Interviewer: The target is a YolD-like family protein from Bacillus.

Target sequence: MMLPEHVSLLRELESNRNRMKRPVLDMSQIEDMERVICEAMEFNMPVQFAVFKPLPFLNGVEMGEVIYIEGKIHYINQTRKVFHVVDSKGDTNLIKFEDVVGVKAK

Starting nanobody: EVQLVESGGGVVQPGGSLRLSCAASGFTLGNFPVYWYRQAAGIERELIASIITSGITYYVDSVKGRFTISRDNSENTMYLQMNSLRAEDTGLYYCAAGHLFSEPRGLVLYWGQGTLVTVSS

Folding the sequences together gives this model.
């Protein structure tokens, strides 16, 4: 009986339970995020970014998890394709355009 | 096919005004967010104004109250009215149309070639 192999597989599956494939956004979701970003920057309001953080590939498939970063958008670096977001502690978070999967007003 | 062309740049004294135009062809400008960027020598491009499809605008603090973004759907053209110009407003001004998240998702952000604004005494 290969019980240690079963335990190892189960632990791997458990470590992946919060993992997901990179979300695919439709146009409506993109336009909503743009509206939230525009309003928040104009009125200097905090937003919460949902950010996809890639993890090592699983069976050749990109997997990751979604983390949340809350703060005010300080500026948008179009050349490097990142948001500069200053959180409530005053720390700057660099969030890549390609990793943004949601934005909502706070 | 799709093209953005800026015009209206030039040399102006401090305190003066300029009106930049961004004419679109190959698509309906009013269906997309539009942005104005500024690039001074030795500095990365800075987003200075935007208007999204719902009509909501954004202005960076350094231009707020002095610059006004607008559009004329009948001419398929966006404008940037620049008043009370200062030396630090000197730079290349680019318009862009499309979506900020476009590159990783196969959507496009189109750029103009830029128009030069020089504010000098």
């Amino acid at each position: 009986m290969m019980l240690p192999e079963h335990v190892s597989l189960l632990r791997e599956l458990e470590s992946n339970r919060n993992r997901m494939k990179r979300p695919v956004l439709d146009m409506s979701q993109i336009e909503d995020m743009e509206r939230v970003i525009c309003e928040a920057m104009e009125f200097n309001m905090p937003v919460q970014f949902a950010v996809f953080k890639p993890l090592p590939f699983l069976n050749g498939v990109e997997m990751g998890e979604v983390i949340y970063i809350e703060g005010k958008i300080h500026y948008i670096n179009q050349t490097r394709k990142v948001f500069h977001v200053v959180d409530s502690k005053g720390d700057t978070n660099l969030i890549k355009f390609e990793d943004v999967v949601g934005v909502k007003a706070k | 096919e799709v093209q953005l062309v800026e015009s209206g740049g030039g040399v102006v004294q401090p305190g003066g005004s300029l009106r930049l135009s961004c004419a679109a062809s190959g698509f309906t400008l009013g269906n997309f967010p539009v942005y104005w960027y500024r690039q001074a020598a030795g500095i990365e491009r800075e987003l200075i104004a935007s208007i999204i499809t719902s009509g909501i605008t954004y202005y960076v603090d350094s231009v707020k109250g002095r610059f006004t973004i607008s559009r004329d759907n009948s001419e398929n053209t966006m404008y940037l009215q620049m008043n009370s110009l200062r030396a630090e407003d000197t730079g290349l001004y680019y318009c862009a149309a499309g979506h900020l998240f476009s590159e990783p998702r196969g959507l496009v952000l189109y750029w103009g070639q830029g128009t030069l604004v020089t504010v000098s005494s």

Designer: Every structure and binding outcome here is computed, not measured.

Interviewer: Numbering each chain sequentially, the first substitution is G55S in CDR2, where glycine has no stable target contact. Good idea or bad?

Designer: Good idea: predicted affinity rises, and this mutant becomes the parent. Serine makes no stable contact either, but the pose shifts. Binder P33 meets target E34, while binder L47 and S50 replace Y37 at target Q78. The benefit seems indirect, perhaps through loop shape.

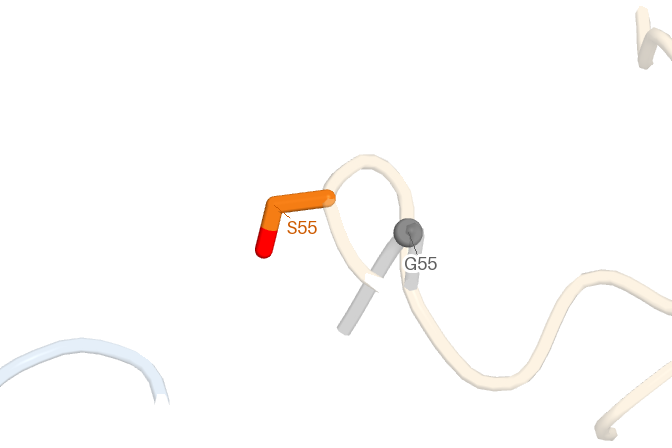
G55S, with the old binder overlaid on the new pose, the old residue gray and the new orange; target residues, blue in close-ups, are too distant to draw. These views use one predicted model apiece and draw its polar contacts as dashes; some don't hold up in repeat predictions, and the text doesn't count them.

Interviewer: In CDR2, T53 rests against target C38. How does T53M change predicted affinity?

Designer: It falls steeply. Methionine reaches target E34 and I37 as well as C38, but binder Y58 loses target N77 and T79. The longer side chain may lever that part of CDR2 away.

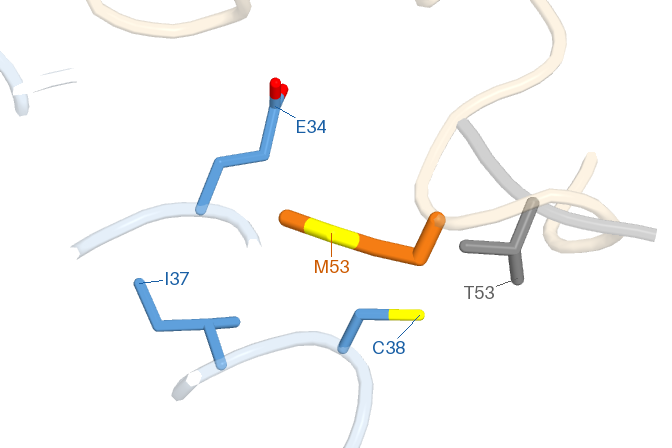
T53M with target E34, I37 and C38.

Interviewer: In CDR3, L100 touches target F83 and F97, and its backbone hydrogen-bonds to target E34. Does L100F help or hurt?

Designer: It hurts predicted binding. Phenylalanine keeps those contacts and adds packing against target E34 and I76, while binder Y58 loses its packing with target T79. The ring may be too bulky here.

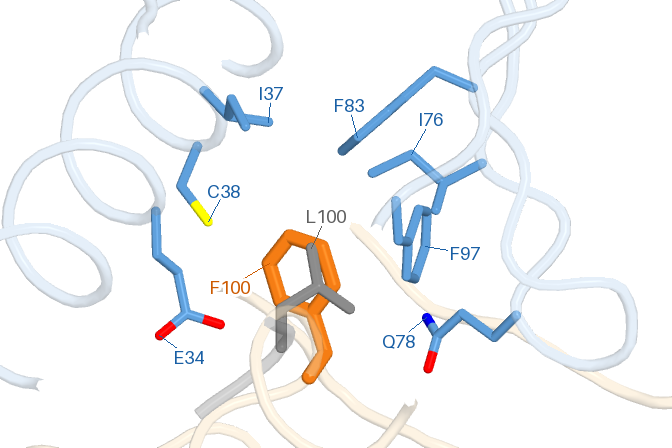
L100F among target E34, I76, F83 and F97.

Interviewer: Do I52L in CDR2 plus P104V and V108S in CDR3 make the binder stick better? I52 touches target Q78, P104 touches target F97 and E98, and V108 has no regular partner.

Designer: Yes, modelled binding improves, making this the parent. L52 lies against target C38, V104 adds target K81 to proline's contacts, and S108 stays free. Better hydrophobic fit is plausible, but no single substitution can take the credit.

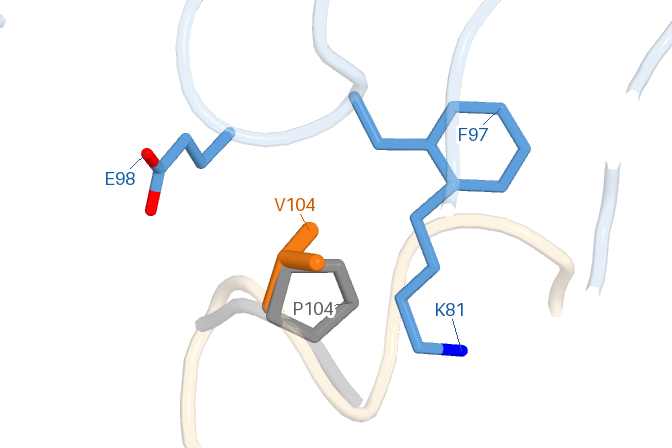
P104V with target K81, F97 and E98.

Interviewer: In CDR2, L52 and S54 touch target C38, while Y58 lies along target N77, Q78 and T79, hydrogen-bonding to T79. Is combining L52I, S54P and Y58S a good idea?

Designer: Bad idea; predicted binding drops. I52 moves to target I76 and Q78, P54 grazes target E42, and S58 hardly reaches target Q78. Losing tyrosine's ring and hydrogen bonds probably contributes.

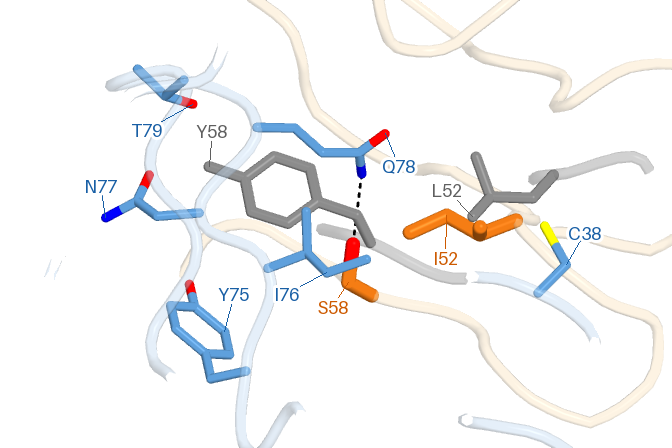
Y58S and L52I with target C38, I76, N77, Q78 and T79.

Interviewer: What happens to affinity with S54D, Y58F and R105S? S54 and Y58 start with those same contacts. In CDR3, R105 touches target L25 and I30 and hydrogen-bonds to the backbone of target V100.

Designer: Predicted affinity falls sharply, and the pose shifts. D54 forms a salt bridge with target R35, F58 moves to target R35, C38 and E39, and S105 only brushes target I30. Removing hydrogen bonds from both loops may unseat the binder.

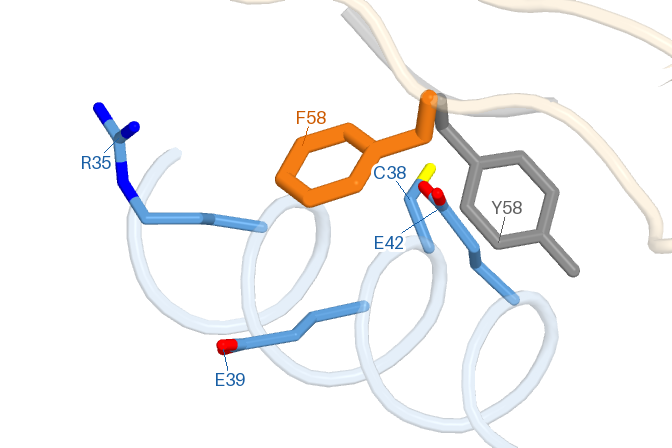
Y58F with target R35, C38, E39 and E42, the old binder overlaid on the new pose.

Interviewer: Does S54E alone help or hurt, given that the serine touches target C38?

Designer: It helps predicted binding and is carried into the parent. Glutamate has no lasting target contact, but binder T53 and I56 now meet target C38, and binder L100 packs against target E34. The neighbours may settle better, though the contacts offer no direct explanation.

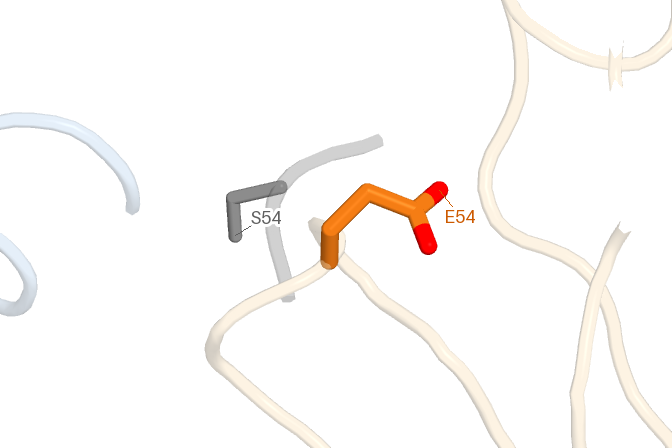
S54E, the old binder overlaid on the new pose, with no target residue near enough to draw.

Interviewer: In CDR3, L100 touches target E34, F83 and F97, and V104 touches target F97 and E98. F101 nestles among target I30, M33, I37, F83, F97 and V100. Do L100I, F101Y and V104I improve binding?

Designer: No, computed binding is much worse. I100 trades target F83 for Q78, I104 trades target E98 for K81, and Y101 gains target E34 but loses I37 and V100. A hydroxyl may suit that greasy pocket poorly, although its effect isn't isolated.

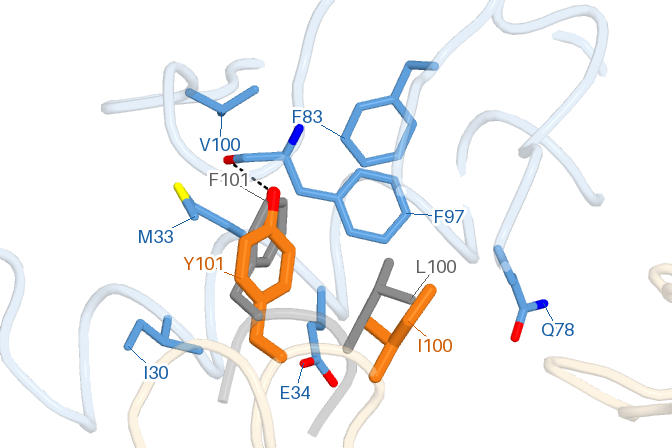
F101Y and L100I with target I30, M33, E34, Q78, F83, F97 and V100.

Interviewer: Back to T53, against target C38. Is T53S a good idea or bad?

Designer: Neither, really. Predicted binding holds steady, and the parent keeps threonine. Serine still touches target C38, so the methyl group appears dispensable.

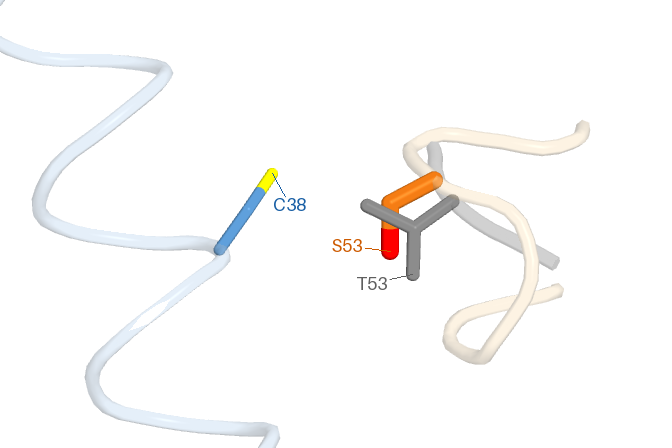
T53S beside target C38.

Interviewer: Y58 lies against target N77 and Q78 and hydrogen-bonds to the side chain and backbone of target T79. Describe the effect of Y58T.

Designer: Predicted affinity falls. Threonine hydrogen-bonds to target Q78 but loses the rest. It is probably too short to span the surface that tyrosine covers.

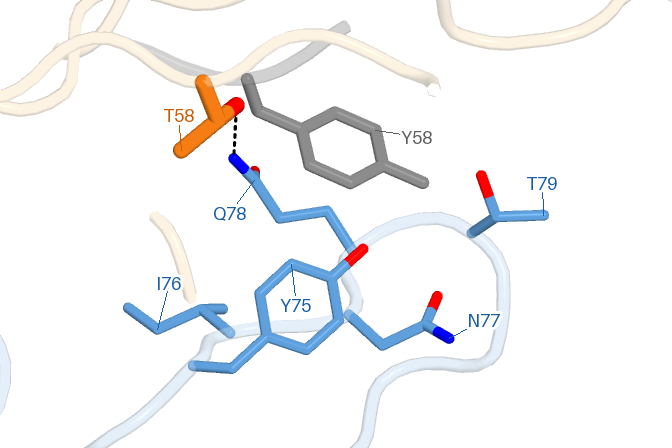
Y58T with target Y75 through T79.

Interviewer: S50 in CDR2 hydrogen-bonds to target Q78, L52 touches target C38 and Q78, and F101 fills the hydrophobic pocket. Do S50H, L52T and F101Q help or hurt?

Designer: They hurt predicted binding badly, and the binder sits differently. H50 and T52 touch target C38, while Q101 only hydrogen-bonds to the backbone of target V100. Losing both the pocket packing and serine's bond could explain it.

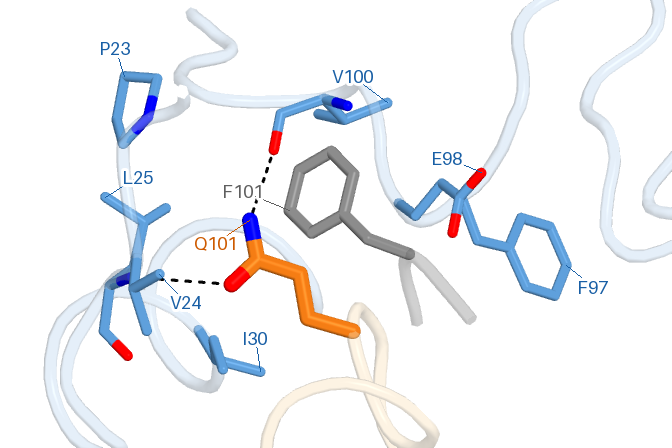
F101Q with target L25, I30, F97 and V100, the old binder overlaid on the new pose.

Interviewer: Does it stick better with P33Y, S50N and L52R? P33 in CDR1 touches target E34, S50 bonds to target Q78, and L52 spans target C38 and Q78.

Designer: No, modelled binding is far weaker. Y33 still touches target E34, N50 still bonds to target Q78, and R52 keeps only target C38. Binder H99 also loses a hydrogen bond to target E31. Crowding or a partly buried charge is possible, but the contacts don't clearly explain so large a drop.

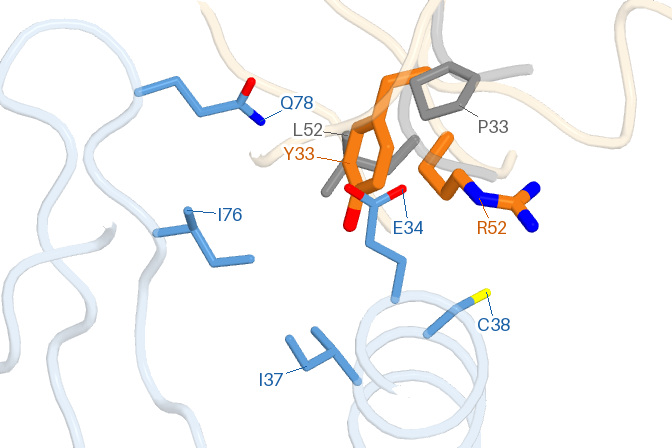
P33Y and L52R with target E34, I37, C38, I76 and Q78.

Interviewer: S50T, I56F and F101A: good idea or bad? I56 in CDR2 touches target C38 and M41, S50 bonds to target Q78, and F101 occupies its pocket.

Designer: Bad idea; predicted binding drops severely. The binder can't be placed reliably, so its new contacts are unknown. Alanine would leave the pocket largely empty, though the other substitutions may contribute.

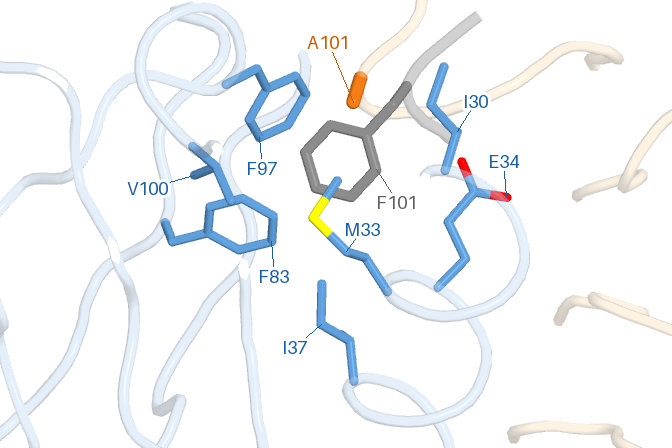
F101A with target I30, M33, I37, F83, F97 and V100.

Interviewer: S55 in CDR2 now just grazes target E42. What does S55K do?

Designer: Predicted affinity stays about level, and serine remains in the parent. Lysine rests against target E42 without a salt bridge, so the opposite charges apparently add little.

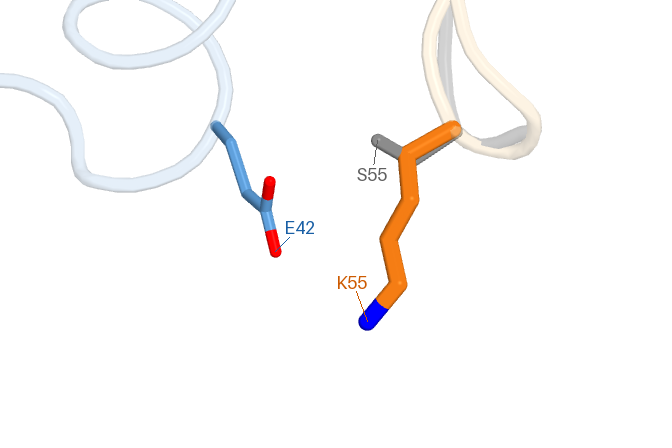
S55K beside target E42.

Interviewer: H99 in CDR3 touches and hydrogen-bonds to target E31 and E34. Y58 holds target N77 through T79, and F101 holds the pocket. Do Y58F, H99Y and F101M help or hurt?

Designer: They hurt computed binding. F58 keeps only target Q78. Y99 adds target M27 and I30 but loses the bond to E34, and M101 gains target E34 but loses I30 and I37. Lost hydrogen bonds and a looser pocket fit may share the blame.

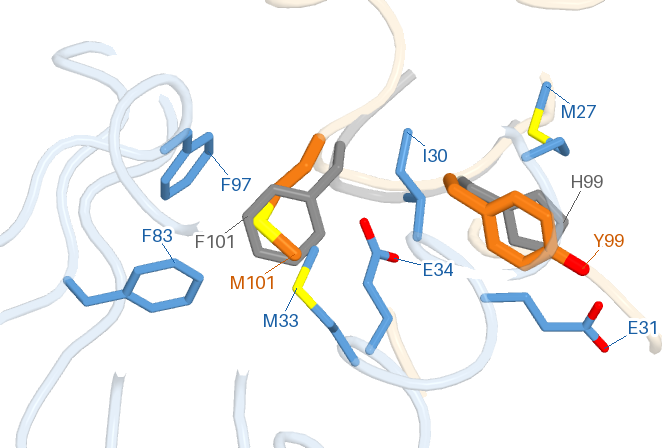
F101M and H99Y with target M27, I30, E31, M33, E34, F83 and F97.

Interviewer: L52 contacts target C38 and Q78. Does L52K alone make the binder stick better?

Designer: No, predicted binding is much worse. Lysine touches target I76 and hydrogen-bonds to target Q78, while binder S50 loses its own bond there. A charged group probably fits poorly where leucine packs, and may compete with the serine.

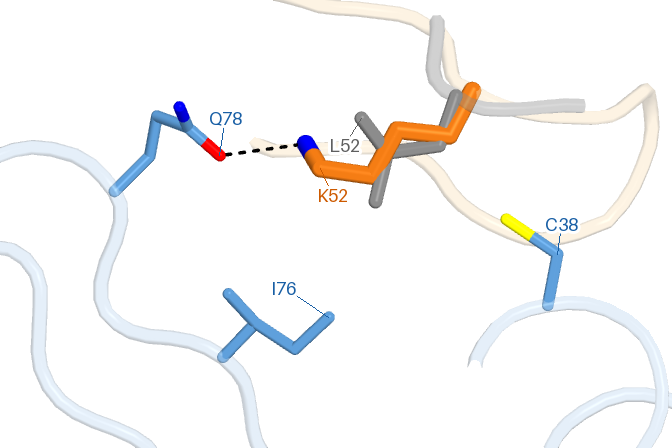
L52K with target C38, I76 and Q78.

Interviewer: Which design comes out best overall?

Designer: The parent carrying I52L, S54E, G55S, P104V and V108S. It is predicted to bind far better than the start, with a confidently modelled interface.

Its sequence: EVQLVESGGGVVQPGGSLRLSCAASGFTLGNFPVYWYRQAAGIERELIASILTESITYYVDSVKGRFTISRDNSENTMYLQMNSLRAEDTGLYYCAAGHLFSEVRGLSLYWGQGTLVTVSS

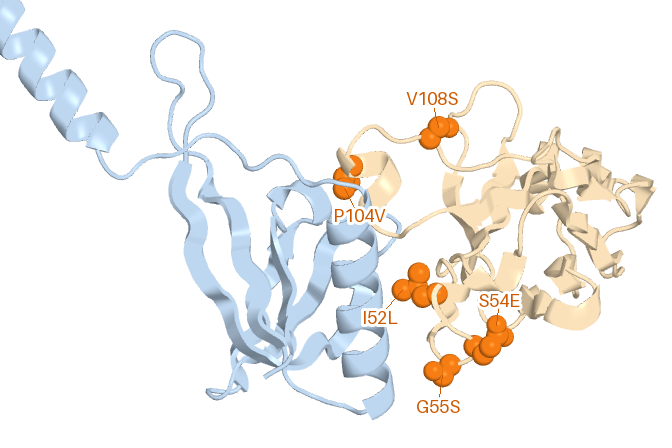
The final complex, with the target pale blue, the binder pale orange and side chains that differ from the start as orange spheres.

Interviewer: So what does this target want from a binder?

Designer: The predictions favor a hydrophobic centre in CDR3: F101 in the pocket lined by target I30, M33, I37, F83, F97 and V100, with leucine rather than phenylalanine at binder position 100. Every mutant replacing F101 fares worse, though each carries other substitutions. Around it, binder H99 bonds to target E31 and E34, binder E103 pairs with target K81, binder V104 covers target F97 and E98, and binder R105 bonds to the backbone of target V100.

In CDR2, they favor a small hydrogen-bonding S50 for target Q78, a nonpolar L52 and a small residue at 53 against target C38, and tyrosine at 58 to reach target T79. S55 and E54 seem to help indirectly. The predictions argue against positive charge at 52, bulk at 53, a short side chain at 58, and probably polar or tiny residues at 101. Extra contacts are no bargain when they cost a neighbour its hydrogen bond.